# Reading a minibinder interface on a Crp/Fnr family regulator

The surface this binder covers is a patch of β-strands and their surrounding loops, with hydrophobic, polar and charged side chains lying close together. It belongs to a Crp/Fnr family transcriptional regulator from Desulfobacterales, and the binder is a helical, 93-residue minibinder.

Target sequence: MPADIQTIKTFELFKDLKPEELEQLAALMHPIRITEGEVLTRRTDPAHSFYVVLSGNYMIYFKEGRAFTLHNRGDIIGMATVITPFRYRGTTVALTDGEVLEIAGDKFLDLIQSDAALGDRLMHRLNDILAERTVFPEGKKPPETVEAD

Starting binder: MKLSKEQIDKLERVYRILKKQFEQENDPEDKEGLKSILKFIDELLYNYGSDDSESFPDFGDSAYKYAIEYFLYDLLGIESEDDKELLLLFKKQ

Predicted complex (target, then binder):
Amino acid sequence: MPADIQTIKTFELFKDLKPEELEQLAALMHPIRITEGEVLTRRTDPAHSFYVVLSGNYMIYFKEGRAFTLHNRGDIIGMATVITPFRYRGTTVALTDGEVLEIAGDKFLDLIQSDAALGDRLMHRLNDILAERTVFPEGKKPPETVEAD
Amino acid sequence: MKLSKEQIDKLERVYRILKKQFEQENDPEDKEGLKSILKFIDELLYNYGSDDSESFPDFGDSAYKYAIEYFLYDLLGIESEDDKELLLLFKKQ
């Protein structure tokens, strides 16, 4: 079952893409239901699946004990599918029942590599997301200003 | 300081889920990370439900303290302005 184009065009990652680009992406995306307690990624596993949150609350945790939740529609799980060395850096577990869009990582990577303009835009956006997430696990914290509280 | 019933229910659910992950986890580093998260949740639940309140655990300035606190801000829906009372629970020592 391909994803709904009207849904995915609202996500930050896929915003402002051309109709034909959205059709290609939607054809690679399949909605799946997630059950509370289900593991979506495991740290160090080969990264075979990329996910976009539709509903539910998910927690990713890392070896150093850092964790954060992914609970907003459009949140991304599994960027490791297109980033070397293509192994998950964290373990993601569902905290509630929910639904996600799943993309096979190899197909997503193929699309990014086959269309340079689309691929560059998607990778730029993914790198921005990754930079935001690495602030906490590596001790670079926006909370340095918040911690002054 | 009191967590709402909804917040307590969320913490208990998350604890149960993470406890299962901890029991199944074979990597010692992942297991230790989960243990830290579980300990933090357990201390929150204990202090809220205890007739005999004890001082809130001192987590210090370790990097995992900030990760656990940030996770709880997301989970409990606490904004920094709204969380002044909860921040006092973490103790600054």

All structures here are predicted, and the binding verdicts are computed from them, not measured. Substitutions are always in the binder, and each mutant is built on the running best, initially the starting design.

## 1. D74T

Carrying D74T, the binder forms a predicted interaction that roughly matches that of the running best. D74, on helix 3, rests against target T69. Threonine hydrogen-bonds to that residue and also reaches target H71, adding a backbone hydrogen bond. These extra polar contacts bring no clear gain, so D74 stays.

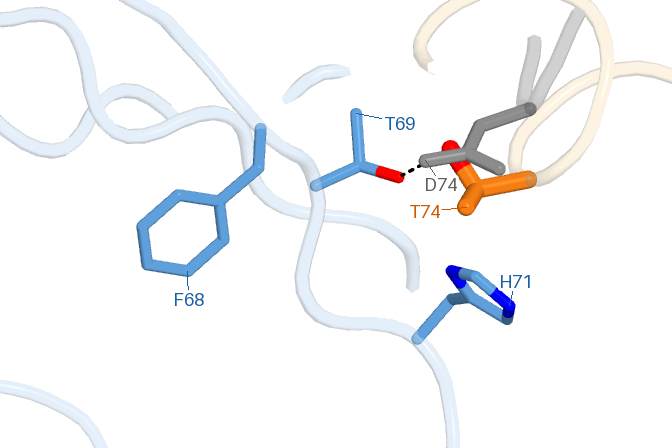
D74T near target F68, T69 and H71, with the old side chain gray, the new one orange and target residues blue. In every panel, a dashed line is a polar contact in that particular model; a bond that most other predictions lack is treated as absent in the text.

## 2. D30M

If this binder is edited by D30M, it is predicted to bind more strongly. The aspartate on helix 2 forms a salt bridge with target R43. Methionine still touches R43 and extends to target Y61, F62 and K63, while binder D27 also loses its bridge to R43.

A flexible, nonpolar chain can lie against aromatic rings and the hydrocarbon stems of arginine and lysine, which apparently outweighs the lost charge pairs. This mutant becomes the running best.

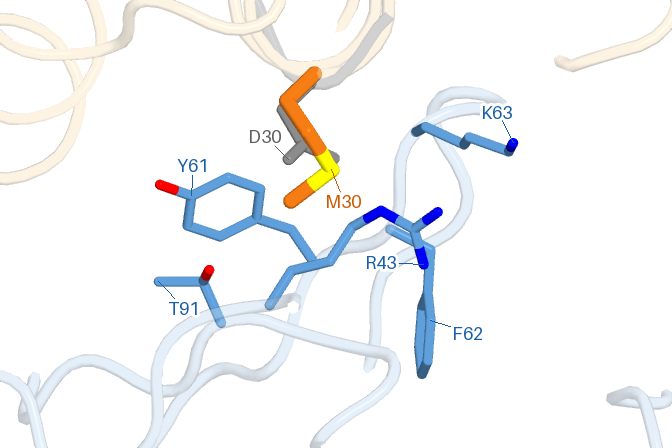
D30M among target R43, Y61, F62, K63 and T91.

## 3. L18F/Y66F/D83F

Note re L18F/Y66F/D83F: it weakens predicted affinity. On helix 1, F18 keeps leucine's contact with target M59 and adds Y61 and L95. F66, on helix 3, sits more firmly against target F136, and loop position 83 stays off the interface.

However, the binder moves, losing the salt bridge from its R16 to target E36 and the contact from its F71 to target A67. The added bulk may disturb the fit, though no single substitution can be blamed. None is kept.

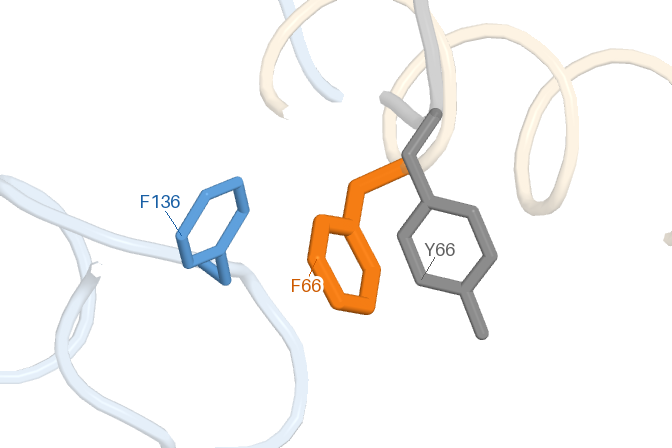
Y66F beside target F136, with the old binder laid onto the new pose.

## 4. F71R

Due to F71R, the modelled interaction is neither reinforced nor undermined. F71, on helix 3, covers target M59, A67, F68 and T69. Arginine finds no lasting partner, and the binder repositions. The contacts do not explain why losing so well-seated a ring costs so little. F71 remains.

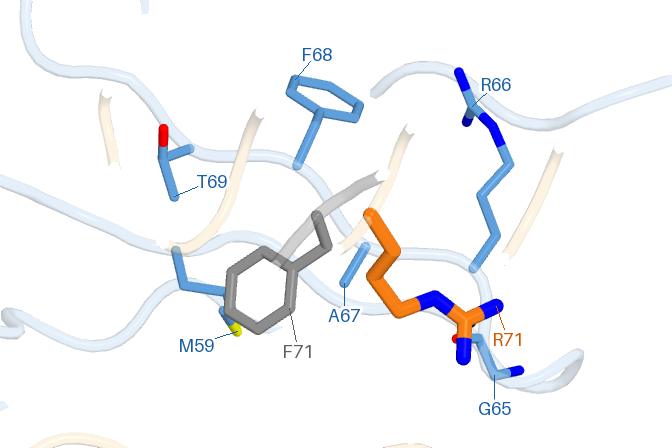
F71R near target M59, A67, F68 and T69.

## 5. R13F/R16H

R13F/R16H is predicted to be strongly unfavorable for binding. Both arginines, on helix 1, form salt bridges with target E36. F13 merely leans on that glutamate, H16 disengages, and the binder shifts, separating its V14 from target L95.

The likely problem is that the carboxylate loses both positive partners at once, since phenylalanine is uncharged and histidine mostly so. The pair is discarded.

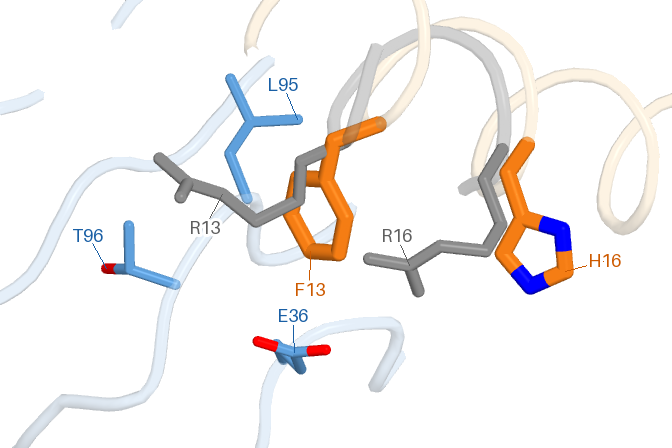
R13F/R16H near target E36, L95 and T96.

## 6. R13K/G33W

Carrying R13K/G33W, the binder is predicted to hold the target about as well as the running best does. Lysine preserves the bridge to target E36. G33, on helix 2, only grazes target K63 and G65, whereas tryptophan spreads over target M59, Y61, G65 and A67 and hydrogen-bonds to the G65 backbone.

The binder also resettles, so accommodating the large ring may offset its new contacts. Neither substitution is carried forward.

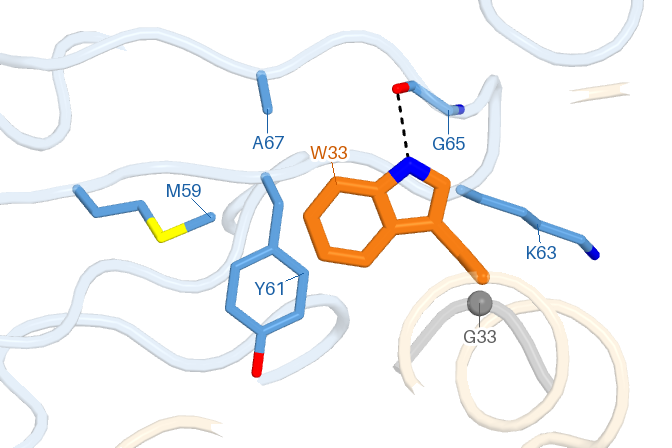
G33W among target M59, Y61, K63, G65 and A67.

## 7. Q21K/I37V/L86W

If this binder is edited by Q21K/I37V/L86W, it is expected to bind much less strongly. Q21, on helix 1, touches target V93. Lysine keeps that contact, adds target G37 and V39, and hydrogen-bonds to the G37 backbone. V37, on helix 2, still meets target M59, and position 86, on helix 4, remains off the interface.

The binder shifts and, among other losses, its R16 lets go of target E36. A charge beside two valines may be costly, or the other substitutions may disturb the helices. The mutant is dropped.

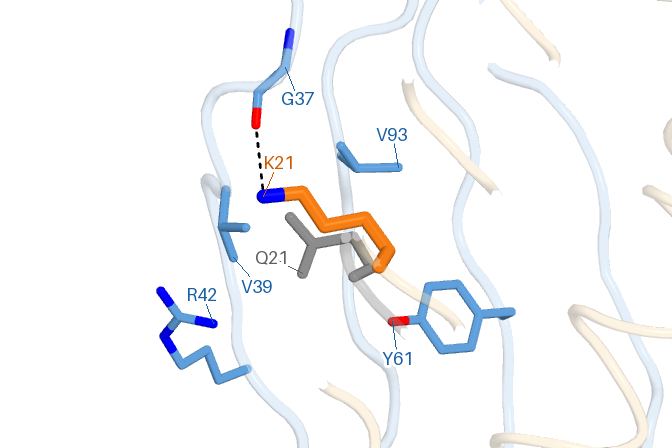
Q21K near target G37, V39, R42, Y61 and V93.

## 8. Y70E

Note re Y70E: it leaves predicted affinity about as is. The tyrosine on helix 3 lies against target F136 and P142, while glutamate only brushes P137. Elsewhere, binder E25 gains a hydrogen bond to target Y61. Either that compensates or the ring contributes little. Y70 is retained.

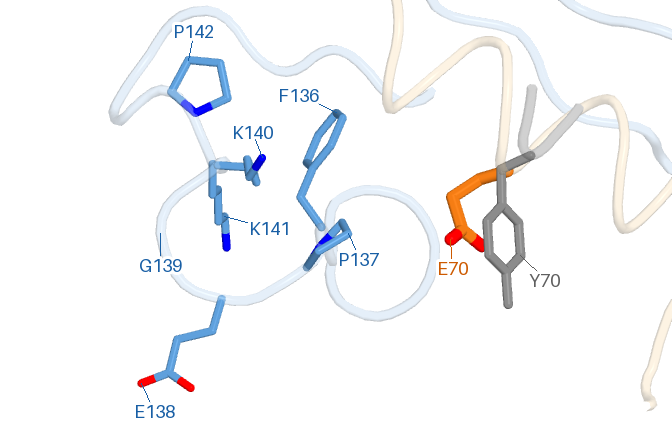
Y70E beside the target stretch from F136 to P142.

## 9. R13K/G33T

Due to R13K/G33T, the predicted interaction is reinforced. K13 maintains the bridge to target E36. Where glycine offered almost nothing, T33 nestles against target Y61 and G65 and hydrogen-bonds to the backbone of F62 and G65. Binder Q21 and E25 gain hydrogen bonds to target Y61, although binder R16 loses its salt bridge.

Threonine's short, hydroxyl-bearing side chain seems suited to the exposed backbone of this turn. Since R13K also appears in the neutral mutant 6, position 33 is the likelier source of the gain. Both substitutions enter the running best.

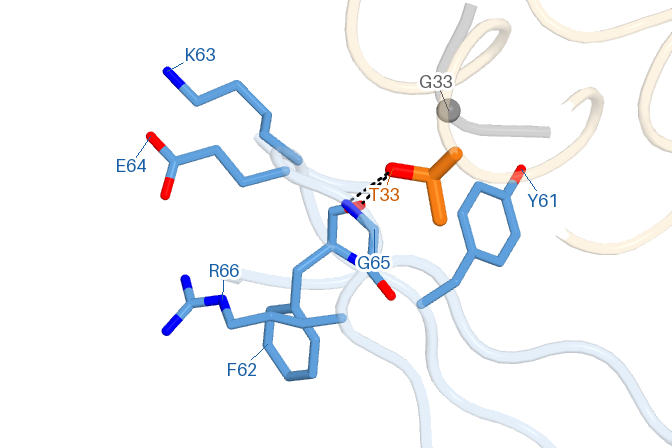
G33T against target Y61 through R66.

## 10. K13R

K13R is predicted to be neutral for binding. The restored arginine trades lysine's bridge to target E36 for a hydrogen bond to the target L95 backbone. This reversion isolates G33T, because the previous gain survives without the lysine. Either basic residue appears to serve, and K13 stays.

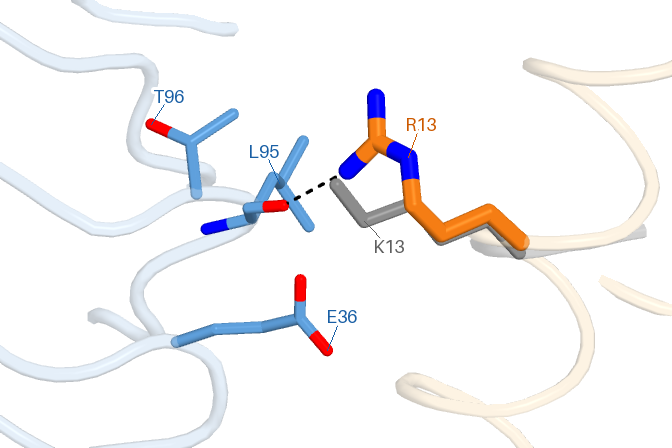
K13R near target E36, L95 and T96.

## 11. K13R/A63G/Y66D

Carrying K13R/A63G/Y66D, the binder forms a predicted interaction on a par with that of the running best. R13 touches target E36 without a salt bridge, and loop position 63 has no stable contact before or after. D66 gives up tyrosine's contact with target F136 and finds no replacement, suggesting that the ring is dispensable. The running best is unchanged.

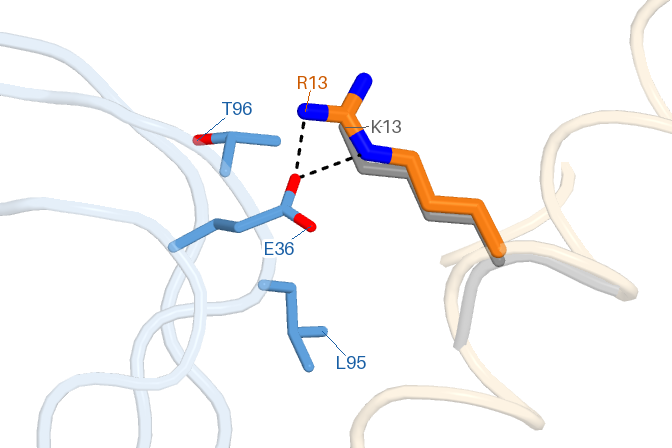
K13R alongside target E36, L95 and T96.

## 12. Y66R/F71L

If this binder is edited by Y66R/F71L, it is predicted to bind about as strongly. Y66 had been touching target F136, and F71 the patch formed by target M59 and A67 to T69. Neither replacement engages consistently, and the binder shifts. As in mutants 4 and 8, the aromatics of helix 3 seem to matter less than their contacts suggest. Neither substitution is adopted.

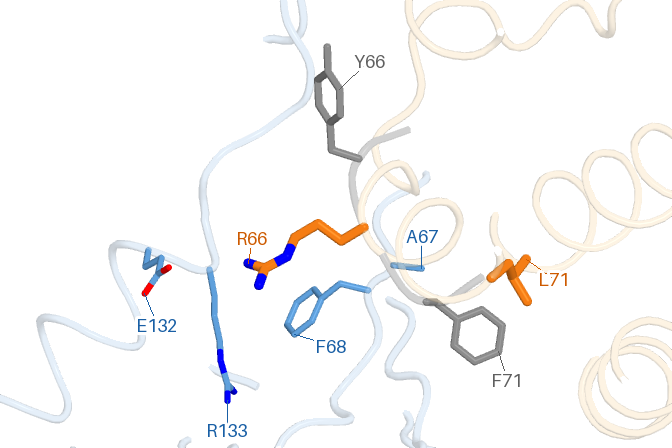
Y66R/F71L with target A67, F68, E132 and R133, the old binder laid onto the new pose.

## 13. Y64E/Y66R

Note re Y64E/Y66R: computed affinity is essentially unchanged. Binder Y64, in a loop, lies on target E64 and G65, which the new glutamate only skims. R66 touches target P137 in place of F136. Even an acid introduced near a target acid is tolerated, perhaps because this edge is open to solvent. Both tyrosines stay.

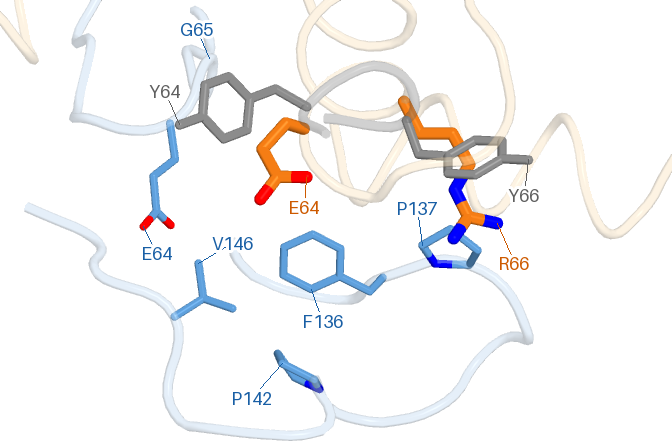
Y64E/Y66R near target E64, G65, F136 and P137.

## 14. T33I/L75A/L87H

Due to T33I/L75A/L87H, the predicted interaction is undermined. I33 touches target K63 and G65 but loses threonine's backbone hydrogen bonds and its contact with target Y61. A75 gives up leucine's faint contacts at the end of helix 3, and position 87, on helix 4, is remote from the target.

Isoleucine is β-branched like threonine but has no hydroxyl, making it the natural suspect, though replacing two leucines could also loosen the binder's fold. Binder R16 regains its bridge to target E36 without rescuing the mutant, which is set aside.

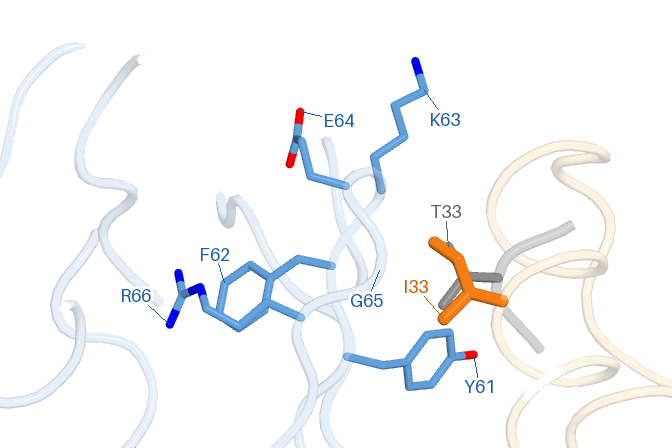
T33I against target Y61 through R66.

## 15. I17V/L34A/Y66D

I17V/L34A/Y66D is predicted to be favorable for binding. V17, on helix 1, keeps isoleucine's contacts with target E36 and L95 and adds V93. A34, on helix 2, largely withdraws from target Y61. D66 leaves target F136 and forms a salt bridge with K140. Binder K13 now hydrogen-bonds to the target L95 backbone and binder V14 reaches target M59, while binder Q21 loses its hydrogen bond to target Y61.

Smaller side chains may let helix 1 settle closer. Y66D makes no such bridge in mutant 11, so its value may depend on context. The credit cannot be divided, and all three join the running best.

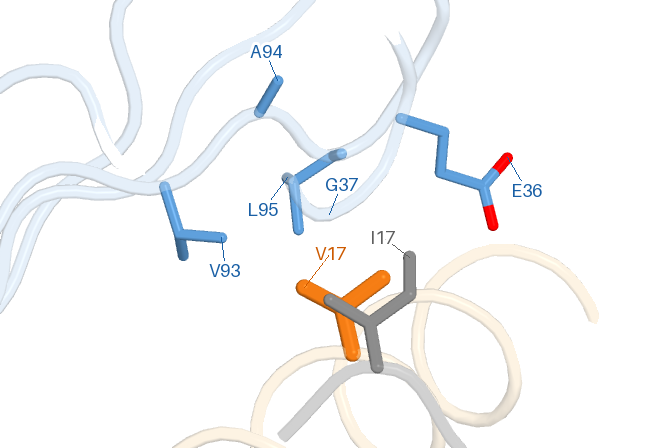
I17V near target E36, G37, V93, A94 and L95.

## 16. Q21M/Y64L/Q93N

Carrying Q21M/Y64L/Q93N, the binder forms a predicted interaction weaker than that of the running best. M21 keeps glutamine's contacts with target Y61 and V93 and adds V39. L64 touches target G65 but no longer E64, and the binder's terminal residue 93 stays clear of the target.

The more telling losses may be indirect: binder M30 parts from target T91, and binder T33 loses its contact with target F62 and a hydrogen bond to the target E64 backbone. Nothing is carried forward.

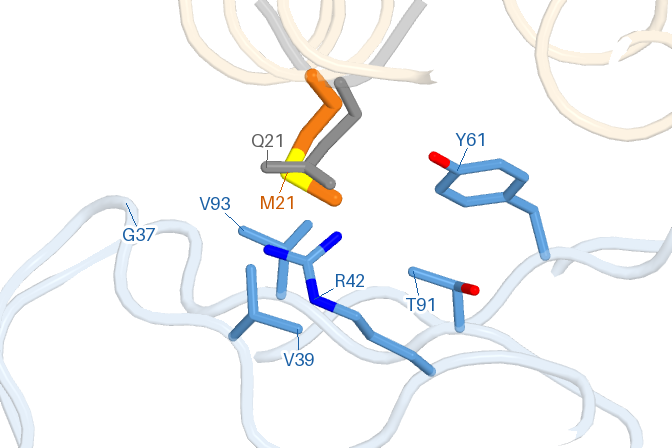
Q21M near target V39, Y61, T91 and V93.

## 17. A67V/D74I/Q93N

If this binder is edited by A67V/D74I/Q93N, it is predicted to bind less strongly. Binder A67, on helix 3, sits against target G65 and F136, whereas valine meets target M59, A67 and F68. I74 touches target H71 instead of grazing T69, and N93 stays uninvolved.

The binder shifts, pulling its K13 from target L95 and its V14 from target M59, contacts gained in mutant 15. Extra bulk on helix 3 may be levering helix 1 away. The running best stands.

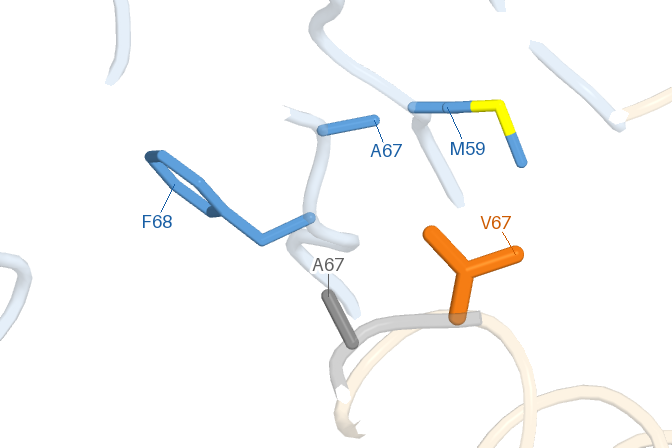
A67V beside target M59, A67 and F68, with the old binder laid onto the new pose.

## 18. Q21M/A67V/Q93N

Note re Q21M/A67V/Q93N: it greatly weakens predicted affinity. M21 touches target V39 and V93 but loses Y61. V67 again moves onto target M59, A67 and F68, and the repositioned binder sheds the same K13 and V14 contacts.

Q21M and A67V each appear in an earlier weaker mutant, so their costs may add up. Q93N is common to all three and cannot be cleared, although it makes no stable contact. This mutant is not kept.

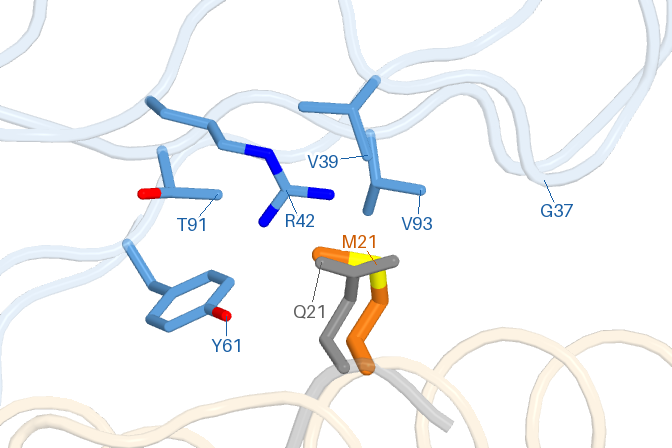
Q21M with target V39, Y61, T91 and V93.

## The overall best

The best design is mutant 15, which differs from the start by R13K/I17V/D30M/G33T/L34A/Y66D. Its predicted binding is far better than the starting design's, and its interface is modelled with confidence.

Final binder: MKLSKEQIDKLEKVYRVLKKQFEQENDPEMKETAKSILKFIDELLYNYGSDDSESFPDFGDSAYKDAIEYFLYDLLGIESEDDKELLLLFKKQ

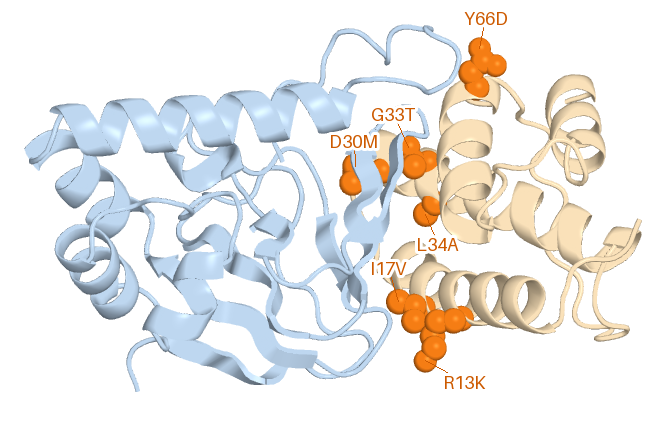
The final complex, with the target pale blue, the binder pale orange and the side chains that differ from the start as orange spheres.

## What this target wants

The predictions favor an interface carried by helices 1 and 2, with the clearest evidence at binder positions 30 and 33. Position 30 prefers methionine to aspartate, laying a flexible, nonpolar chain across target R43 and Y61 to K63. Position 33 suits threonine, which is compact and can hydrogen-bond to the backbone of the target's F62 to G65 turn. Mutants with tryptophan or isoleucine there do less well.

On helix 1, the models favor positive charge at 13 and 16 facing target E36, with lysine or arginine acceptable at 13. Modest hydrophobic residues at 14, 17 and 18 cover target M59, V93 and L95, and glutamine is the safest choice seen at 21. The best design also has alanine at 34 and an aspartate at 66 paired with target K140, though their separate contributions are unknown.

Binder positions 64, 66, 70, 71 and 74 tolerate varied substitutions. The predictions argue against removing both positive charges near target E36 and, more tentatively, against enlarging binder residues 18 or 67. Bulkier side chains there make new local contacts, but in mutants that shift the binder and lose contacts along helix 1.